Researcher: The site on this bacterial target, Coil containing protein, is mostly helical and mixes charged side chains with hydrophobic ones. How can a nanobody cover the greasy parts without stranding those charges away from water?

The target sequence is MKPTLQDILDDIHAAERELQKYEKKYRVRSDSFYECFMAGLIEDAGNFDFQMWAGYCESKRDLEQLYKELVSTQKLVRERSEAMIADNVVVG

The starting nanobody, numbered sequentially along its chain, is EVQLVESGGGLVQPGGSLRLSCAASGYTESINEMGWYRQAPGKGREFVAAILGRFVKLYADSVKGRFTISRDNSKNTVYLQMNSLRAEDTAVYYCAATEEDPLEPDYWGQGTQVTVSS

Predicted complex (target, then binder):
């Protein structure tokens, strides 16, 4: 079953709520945490919280990309439909 | 109260596949996240995979690329598709659920045995 834009947006918001819980707990923005985490600059990187936090960062990034792709697909379908209508008008 | 019931475990050869299911019932409206943990004999319980909503998916490094977590449209049933199974995947697999505020699971299933043996 193909996800809708609303489905993806709802899950992006859900991920953001989880990220906010970690940001409040550790007093660091998720983007900054993630950059340091991936660069090996975080002590105790095996910490379960940090593993989960990084996972939510990654999942949100993937969903943001999927959202962008789906929006583009819907735009392309709309433009194709308009082009088909224009062709029919010229013929008709 | 939420109850979690796992199914789909069994005996499989290395390289084989299994699909685990976990059905949640009760007051499921408070469930934020569902997932899978496992415990091998003599070892601690370890994280395997989690899903938040339908599309936010997290995996332990040891299973990335081999296991896939998914959730049906009702969000009350989660699945764990396990491919390319190895002897080291042998464990009791537990379904877990987390309420909106906690960062740790609030509910656990009874577990289903997965055995990967030649």
């Amino acid at each position: 079953m193909k996800p809708t834009l609303q489905d993806i947006l709802d899950d992006i918001h859900a991920a953001e709520r989880e990220l906010q819980k970690y940001e409040k707990k550790y007093r660091v923005r998720s983007d900054s945490f993630y950059e340091c985490f991936m660069a090996g600059l975080i002590e105790d990187a095996g910490n379960f919280d940090f593993q989960m936090w990084a996972g939510y960062c990654e999942s949100k990034r993937d969903l943001e990309q999927l959202y962008k792709e789906l929006v583009s697909t819907q735009k392309l379908v709309r433009e194709r439909s308009e082009a088909m209508i224009a062709d029919n008008v010229v013929v008709g | 109260e939420v109850q979690l019931v796992e199914s789909g475990g069994g005996l499989v050869q290395p390289g084989g596949s299994l699909r685990l299911s976990c059905a949640a019932s009760g007051y499921t409206e408070s469930i934020n996240e569902m997932g899978w943990y496992r415990q091998a004999p003599g070892k601690g319980r370890e994280f395997v995979a989690a899903i938040l909503g339908r599309f936010v998916k997290l995996y332990a490094d040891s299973v990335k690329g081999r296991f896939t977590i998914s959730r049906d449209n009702s969000k009350n049933t989660v699945y764990l598709q396990m491919n390319s199974l190895r002897a080291e995947d042998t464990a009791v697999y537990y379904c877990a659920a987390t309420e909106e505020d906690p960062l740790e699971p609030d509910y656990w299933g009874q577990g289903t045995q997965v055995t990967v043996s030649s």

Modeller: The structures and binding changes discussed here are computed predictions, not experimental observations. At the start, the binder's CDR2 lies against target D7, D11, Y56 and their neighbours. CDR1 meets target E18 and Y56, CDR3 reaches target K21, and framework F47 rests on target F48 and M52.

Researcher: What does G53P do in CDR2?

Modeller: It is predicted to be damaging, so the starting design remains the current lead. Glycine only grazes target D11, but with proline the binder cannot be placed reliably. The loop may need glycine's small size or backbone freedom.

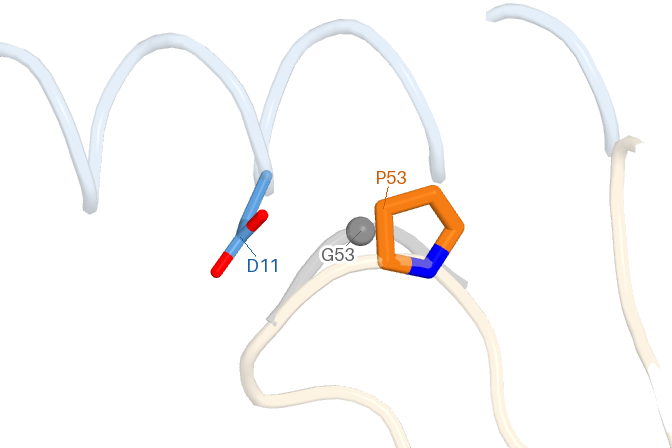
G53P beside target D11, with the old side chain gray, the new one orange and target residues blue. Each close-up shows one of several predicted models, with close polar atoms joined by dashes; the description keeps to bonds found in a majority of the models.

Researcher: And K57T, further along that loop?

Modeller: This swap is predicted to boost binding greatly, and the variant becomes the current lead. Both residues make a backbone hydrogen bond to target S59, while binder D101 gains one to target K21. The local contact does not explain the gain, though beta-branched threonine may steady an extended backbone.

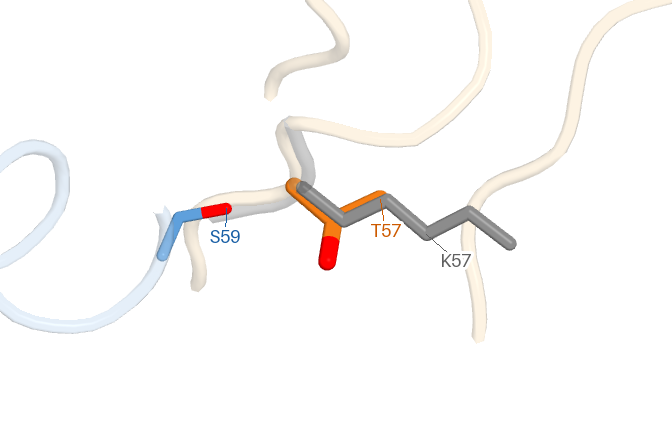
K57T with target S59.

Researcher: With T57 in place, what about G53Y?

Modeller: The predicted effect is strongly negative. Glycine's light touch on target D11 gives way to a complex with no dependable arrangement. As with proline, I infer that this turn lacks the room or the backbone geometry for the replacement, and G53 stays.

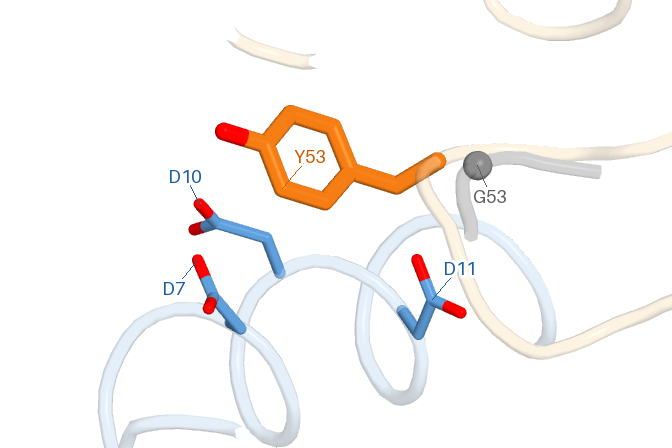
G53Y with target D7, D10 and D11.

Researcher: How does P102E fare in CDR3?

Modeller: It is predicted to be tolerated, without benefit, so proline stays. Proline brushes target K21, and glutamate brushes target E18 and K21 without forming a salt bridge. Binder D101 loses its backbone bond to that lysine at little apparent cost.

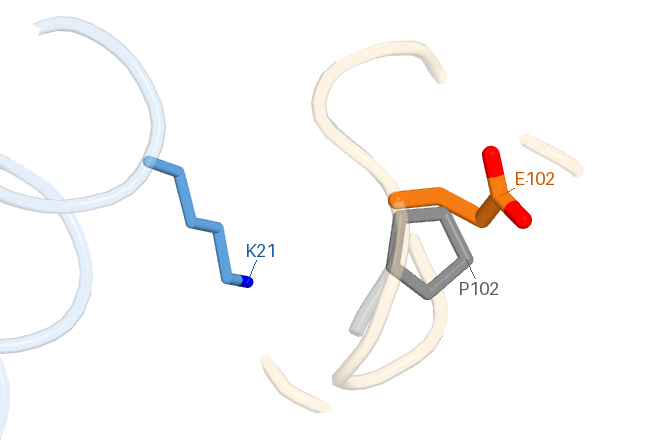
P102E with target K21.

Researcher: What happens with V56A+T57H+L103Y, across CDR2 and CDR3?

Modeller: Together they are predicted to be very harmful, and none is kept. In the current lead, V56 fits against target D11, A15 and Y56, T57 bonds to target S59, and L103 leans on target K21 and Y22. The variant has no trustworthy binding geometry, and no single swap can be blamed.

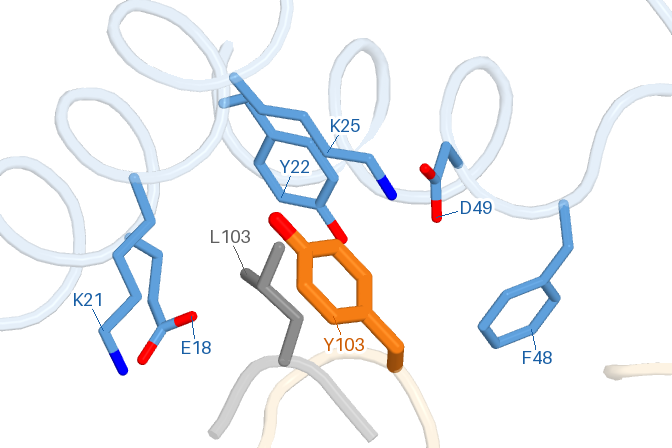
L103Y with target E18, K21, Y22, K25, F48 and D49.

Researcher: What if T57G removes that CDR2 side chain?

Modeller: That is predicted to diminish binding sharply, so threonine remains. Its hydrogen bond to target S59 uses the backbone, yet with glycine no convincing complex emerges. A side chain can probably support a backbone bond by limiting how freely the chain moves.

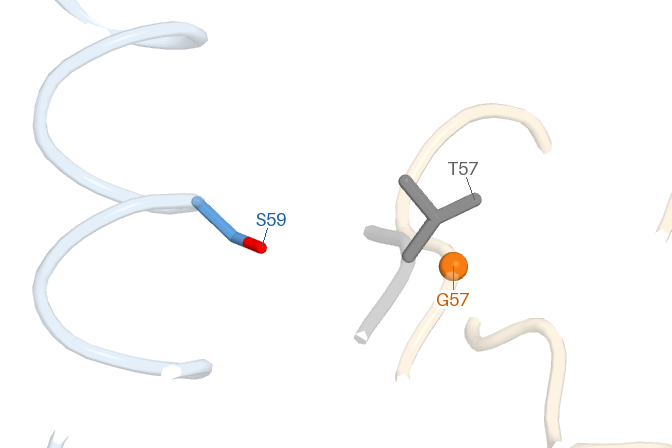
T57G with target S59.

Researcher: F55Y adds a hydroxyl in CDR2. What follows?

Modeller: The predicted effect is positive, and Y55 joins T57 in the current lead. Phenylalanine contacts target P3, D7, D11 and L63. Tyrosine keeps target P3 and D11, including the backbone bond to the latter, while binder R54 loses its salt bridge to target D7. The hydroxyl might suit this polar edge, but the contacts do not account for the improvement.

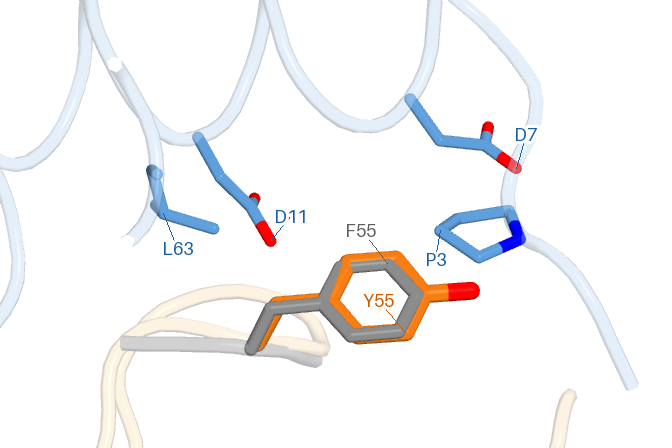
F55Y with target P3, D7, D11 and L63.

Researcher: And E33W, in CDR1?

Modeller: It is predicted to be harmless but no better, and is not carried forward. Glutamate's hydrogen bond to target Y56 becomes a glancing contact, and binder N32 loses its bond to target E18. Among other shifts, binder Y55 gains packing against target L63 and binder L103 against target F48, so gains and losses may cancel.

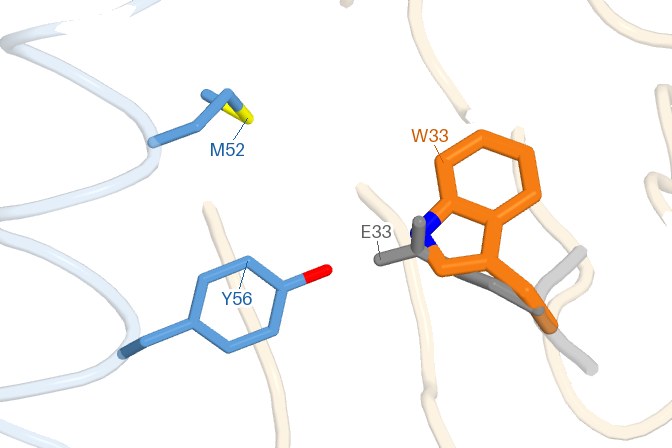
E33W with target M52 and Y56.

Researcher: What does L58F do at the end of CDR2?

Modeller: It is predicted to be severely damaging, so leucine stays. Leucine sits against target M52, G55 and Y56, whereas phenylalanine misses the methionine. Binder N32 finds new partners in target A14 and R17, but binder Y55 and V56 lose packing on target D11. The rigid ring may lever CDR2 out of position.

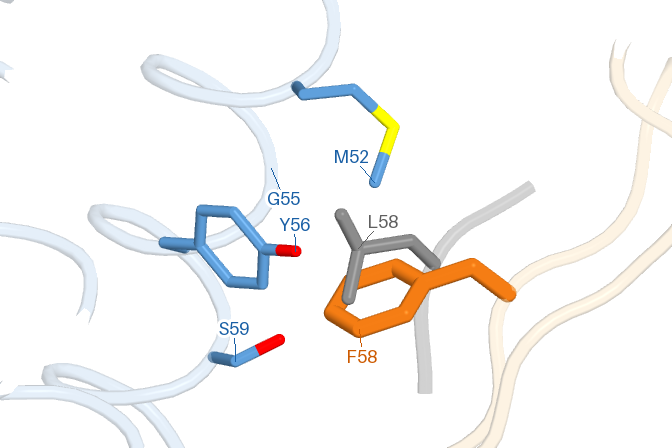
L58F with target M52, G55, Y56 and S59.

Researcher: N32K+E33K+Y55R puts positive charge into CDR1 and CDR2. What is the result?

Modeller: The predicted effect is negative, and the current lead stands. Binder K33 forms a salt bridge with target E18, and binder R55 with target D7 and D11. However, binder position 32 loses its bond to target E18, the aromatic ring at 55 is gone, and binder D61 sits near the like-charged target E58. The new charge pairs apparently fail to repay the costs, though the swaps cannot be judged separately.

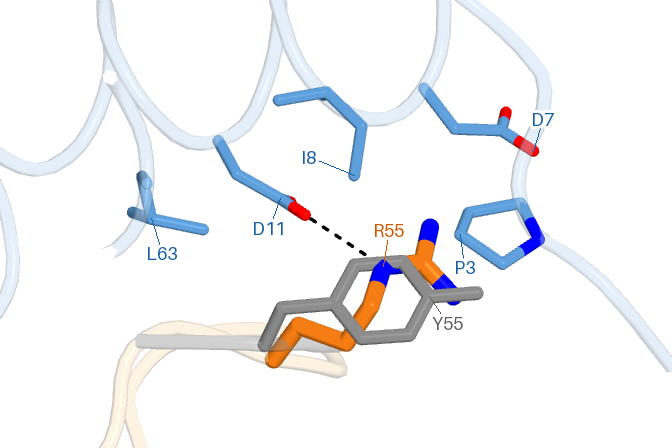
Y55R with target P3, D7, I8, D11 and L63.

Researcher: How about L52N in CDR2?

Modeller: This is predicted to diminish binding greatly and is dropped. Leucine covers target A14, while asparagine instead contacts and hydrogen-bonds to target Y56. Binder N32 loses its bond to target E18, which now lies near the acidic binder E33. A new polar bond seems a poor trade for hydrophobic cover here.

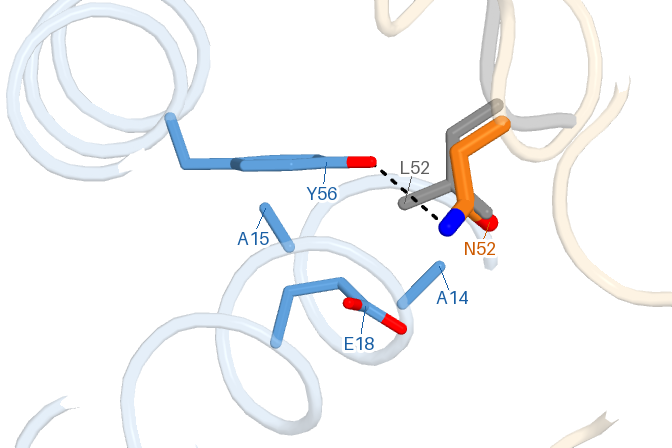
L52N with target A14, A15, E18 and Y56.

Researcher: What does T57A do in the same loop?

Modeller: It is predicted to be harmful, so T57 is retained. The backbone bond to target S59 fades to a faint contact. Alanine costs less than glycine does, which fits the idea that this position controls backbone shape.

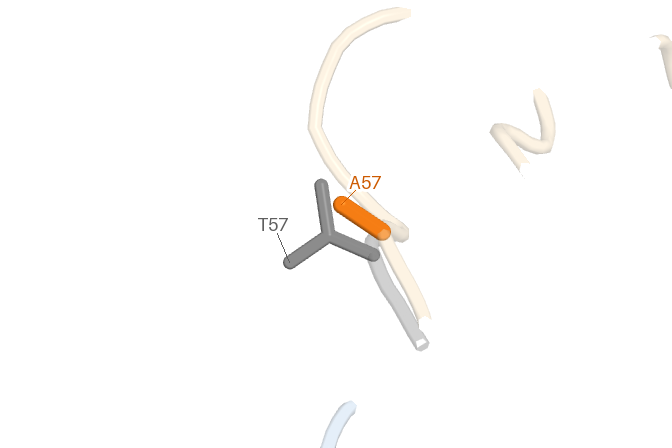
T57A, with no target residue close enough to be drawn.

Researcher: Back in CDR3, what about P102L?

Modeller: It is predicted to be advantageous and enters the current lead. Proline only skims target K21, but leucine settles onto target F48 and M52, and binder L103 also reaches that phenylalanine. Binder E100 and D101 give up backbone bonds to target K21. Covering the hydrophobic patch probably outweighs them, something glutamate at 102 does not offer.

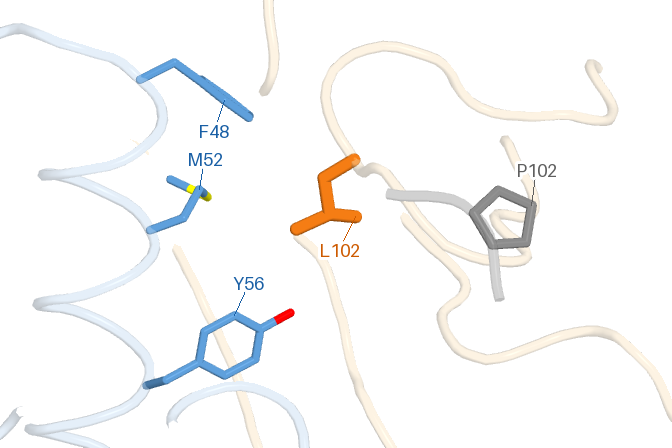
P102L with target F48, M52 and Y56, the old binder laid onto the new pose.

Researcher: V56I adds one carbon in CDR2. How does it fare?

Modeller: The predicted effect is negative, so valine stays. Isoleucine retains valine's contacts with target D11, A15 and Y56 and adds target S59 and L63, but binder K64 loses a salt bridge to target E58. That loss may matter, since the local packing offers no clear explanation.

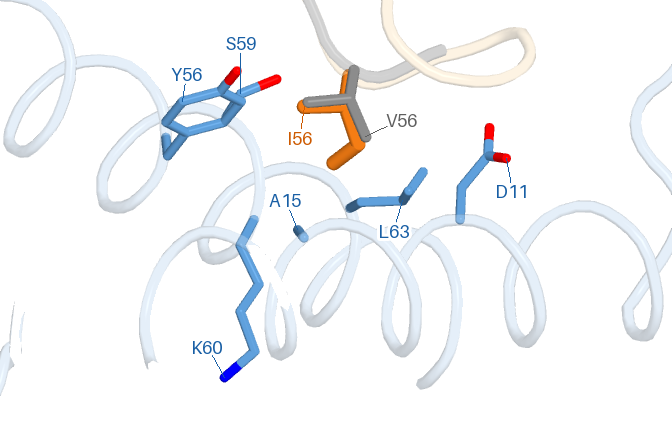
V56I with target D11, A15, Y56, S59, K60 and L63.

Researcher: And E33Q+V56I+L103R, with a swap in each CDR?

Modeller: The combination is predicted to boost binding, and all three pass into the current lead. Binder Q33 keeps the hydrogen bond to target Y56, adds packing there, and removes a negative charge near target E18. Binder R103 preserves leucine's contact with target F48 and adds a salt bridge to target D49. Binder I56 again reaches target S59 and L63. Because V56I alone is unfavourable, the gain plausibly comes from one or both charge changes, or from the swaps acting together.

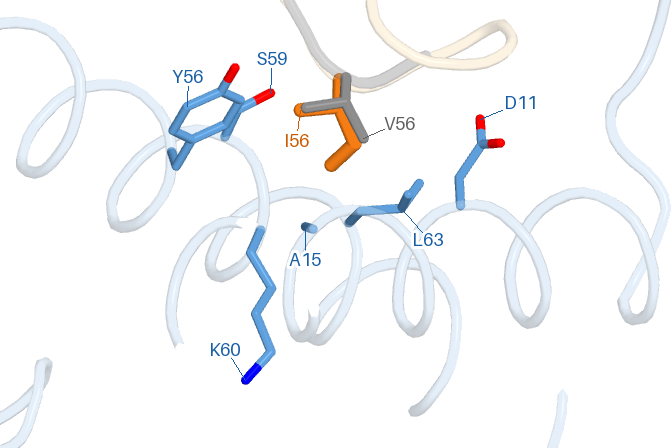
V56I within the combined variant, with target D11, A15, Y56, S59, K60 and L63.

Researcher: What if I56L moves the branch point of that side chain?

Modeller: That is predicted to be damaging, and isoleucine is kept. Leucine trades target S59 for target A14, while binder N32 and Q33 lose their hydrogen bonds to target E18 and Y56, respectively. Shape here seems to affect how neighbouring CDR1 sits.

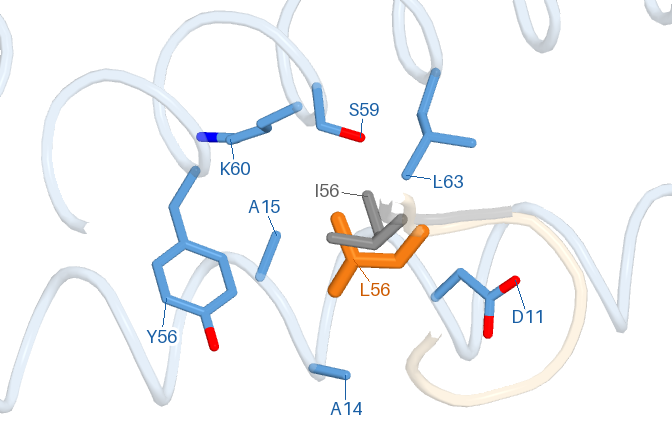
I56L with target D11, A14, A15, Y56, S59, K60 and L63.

Researcher: What does Y55F do in the present CDR2?

Modeller: The predicted effect is neutral, so tyrosine stays. Both rings contact target P3, D7 and L63, with a backbone bond to target D11. Phenylalanine adds packing on that aspartate but lacks the backbone bond to target S59. The hydroxyl's earlier advantage appears to depend on the surrounding sequence.

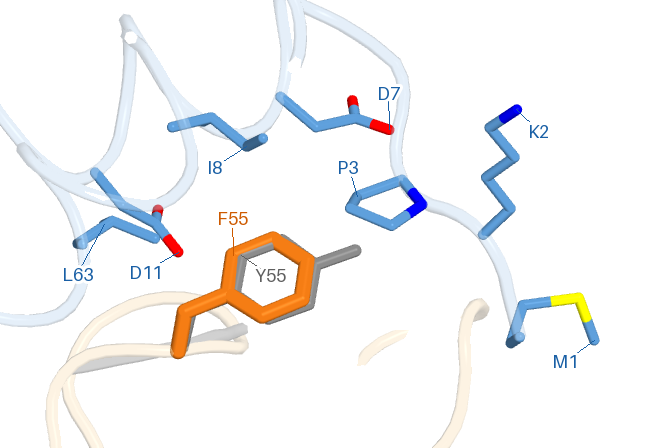
Y55F with target residues including P3, D7, D11 and L63.

Researcher: And Y55N at the same position?

Modeller: It is predicted to diminish binding and is not adopted. Asparagine keeps the backbone bond to target D11 but gives up the packing against target P3, D7 and L63. This suggests that the ring matters more than a polar tip.

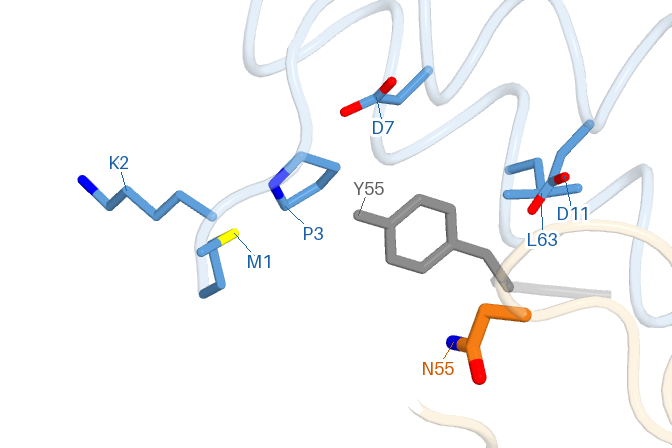
Y55N with target residues including P3, D7, D11 and L63.

Researcher: What comes of E100L in CDR3?

Modeller: It is predicted to be tolerated, with no gain, so glutamate remains. Its salt bridge to target K21 is replaced by slight contact with target E18 and K21. That pair may contribute little, as is common when water competes for the charges.

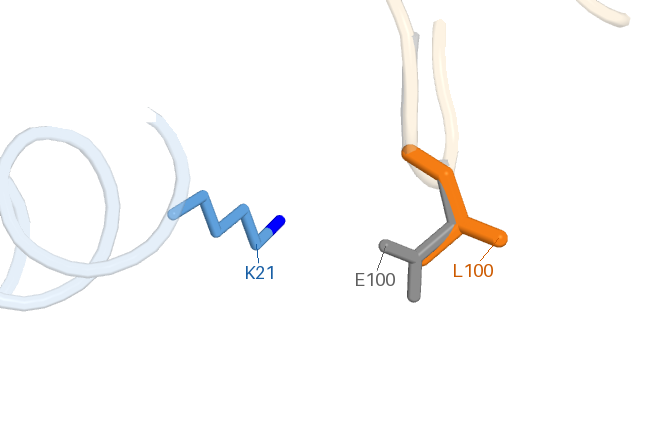
E100L with target K21.

Researcher: Which design comes out best overall?

Modeller: The one carrying E33Q+F55Y+V56I+K57T+P102L+L103R. It is predicted to bind far better than the start, and its interface is modelled with confidence.

Its sequence is EVQLVESGGGLVQPGGSLRLSCAASGYTESINQMGWYRQAPGKGREFVAAILGRYITLYADSVKGRFTISRDNSKNTVYLQMNSLRAEDTAVYYCAATEEDLREPDYWGQGTQVTVSS

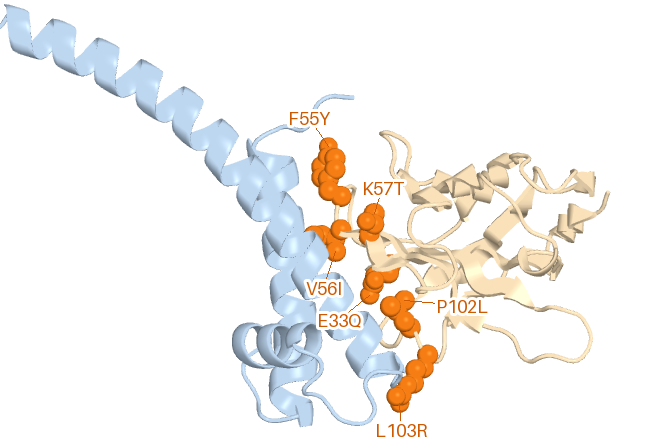
The whole final complex, with the target pale blue, the binder pale orange and side chains that differ from the start as orange spheres.

Researcher: What does this target want from a binder, then?

Modeller: The predictions favor a closely fitted CDR2 as the core of the interface. That means leucines at binder positions 52 and 58, glycine at 53, an aromatic ring at 55, and threonine at 57, where the backbone bonds to target S59. Binder position 56 suits a beta-branched hydrophobic residue, although isoleucine comes out ahead of valine only alongside other swaps.

Around that core, they favor leucine at binder position 102 over target F48 and M52. Neutral Q33 near target E18 and Y56, and R103 paired with target D49, are supported only as part of a combination. Binder position 100 appears more forgiving.

They argue against proline or bulk at binder position 53, asparagine at 52 or 55, leucine at 56, glycine or alanine at 57, and phenylalanine at 58. Nor do they reward simply loading CDR1 and CDR2 with positive charge: even beside so many acidic residues, salt bridges seem to be no substitute for backbone shape and hydrophobic fit.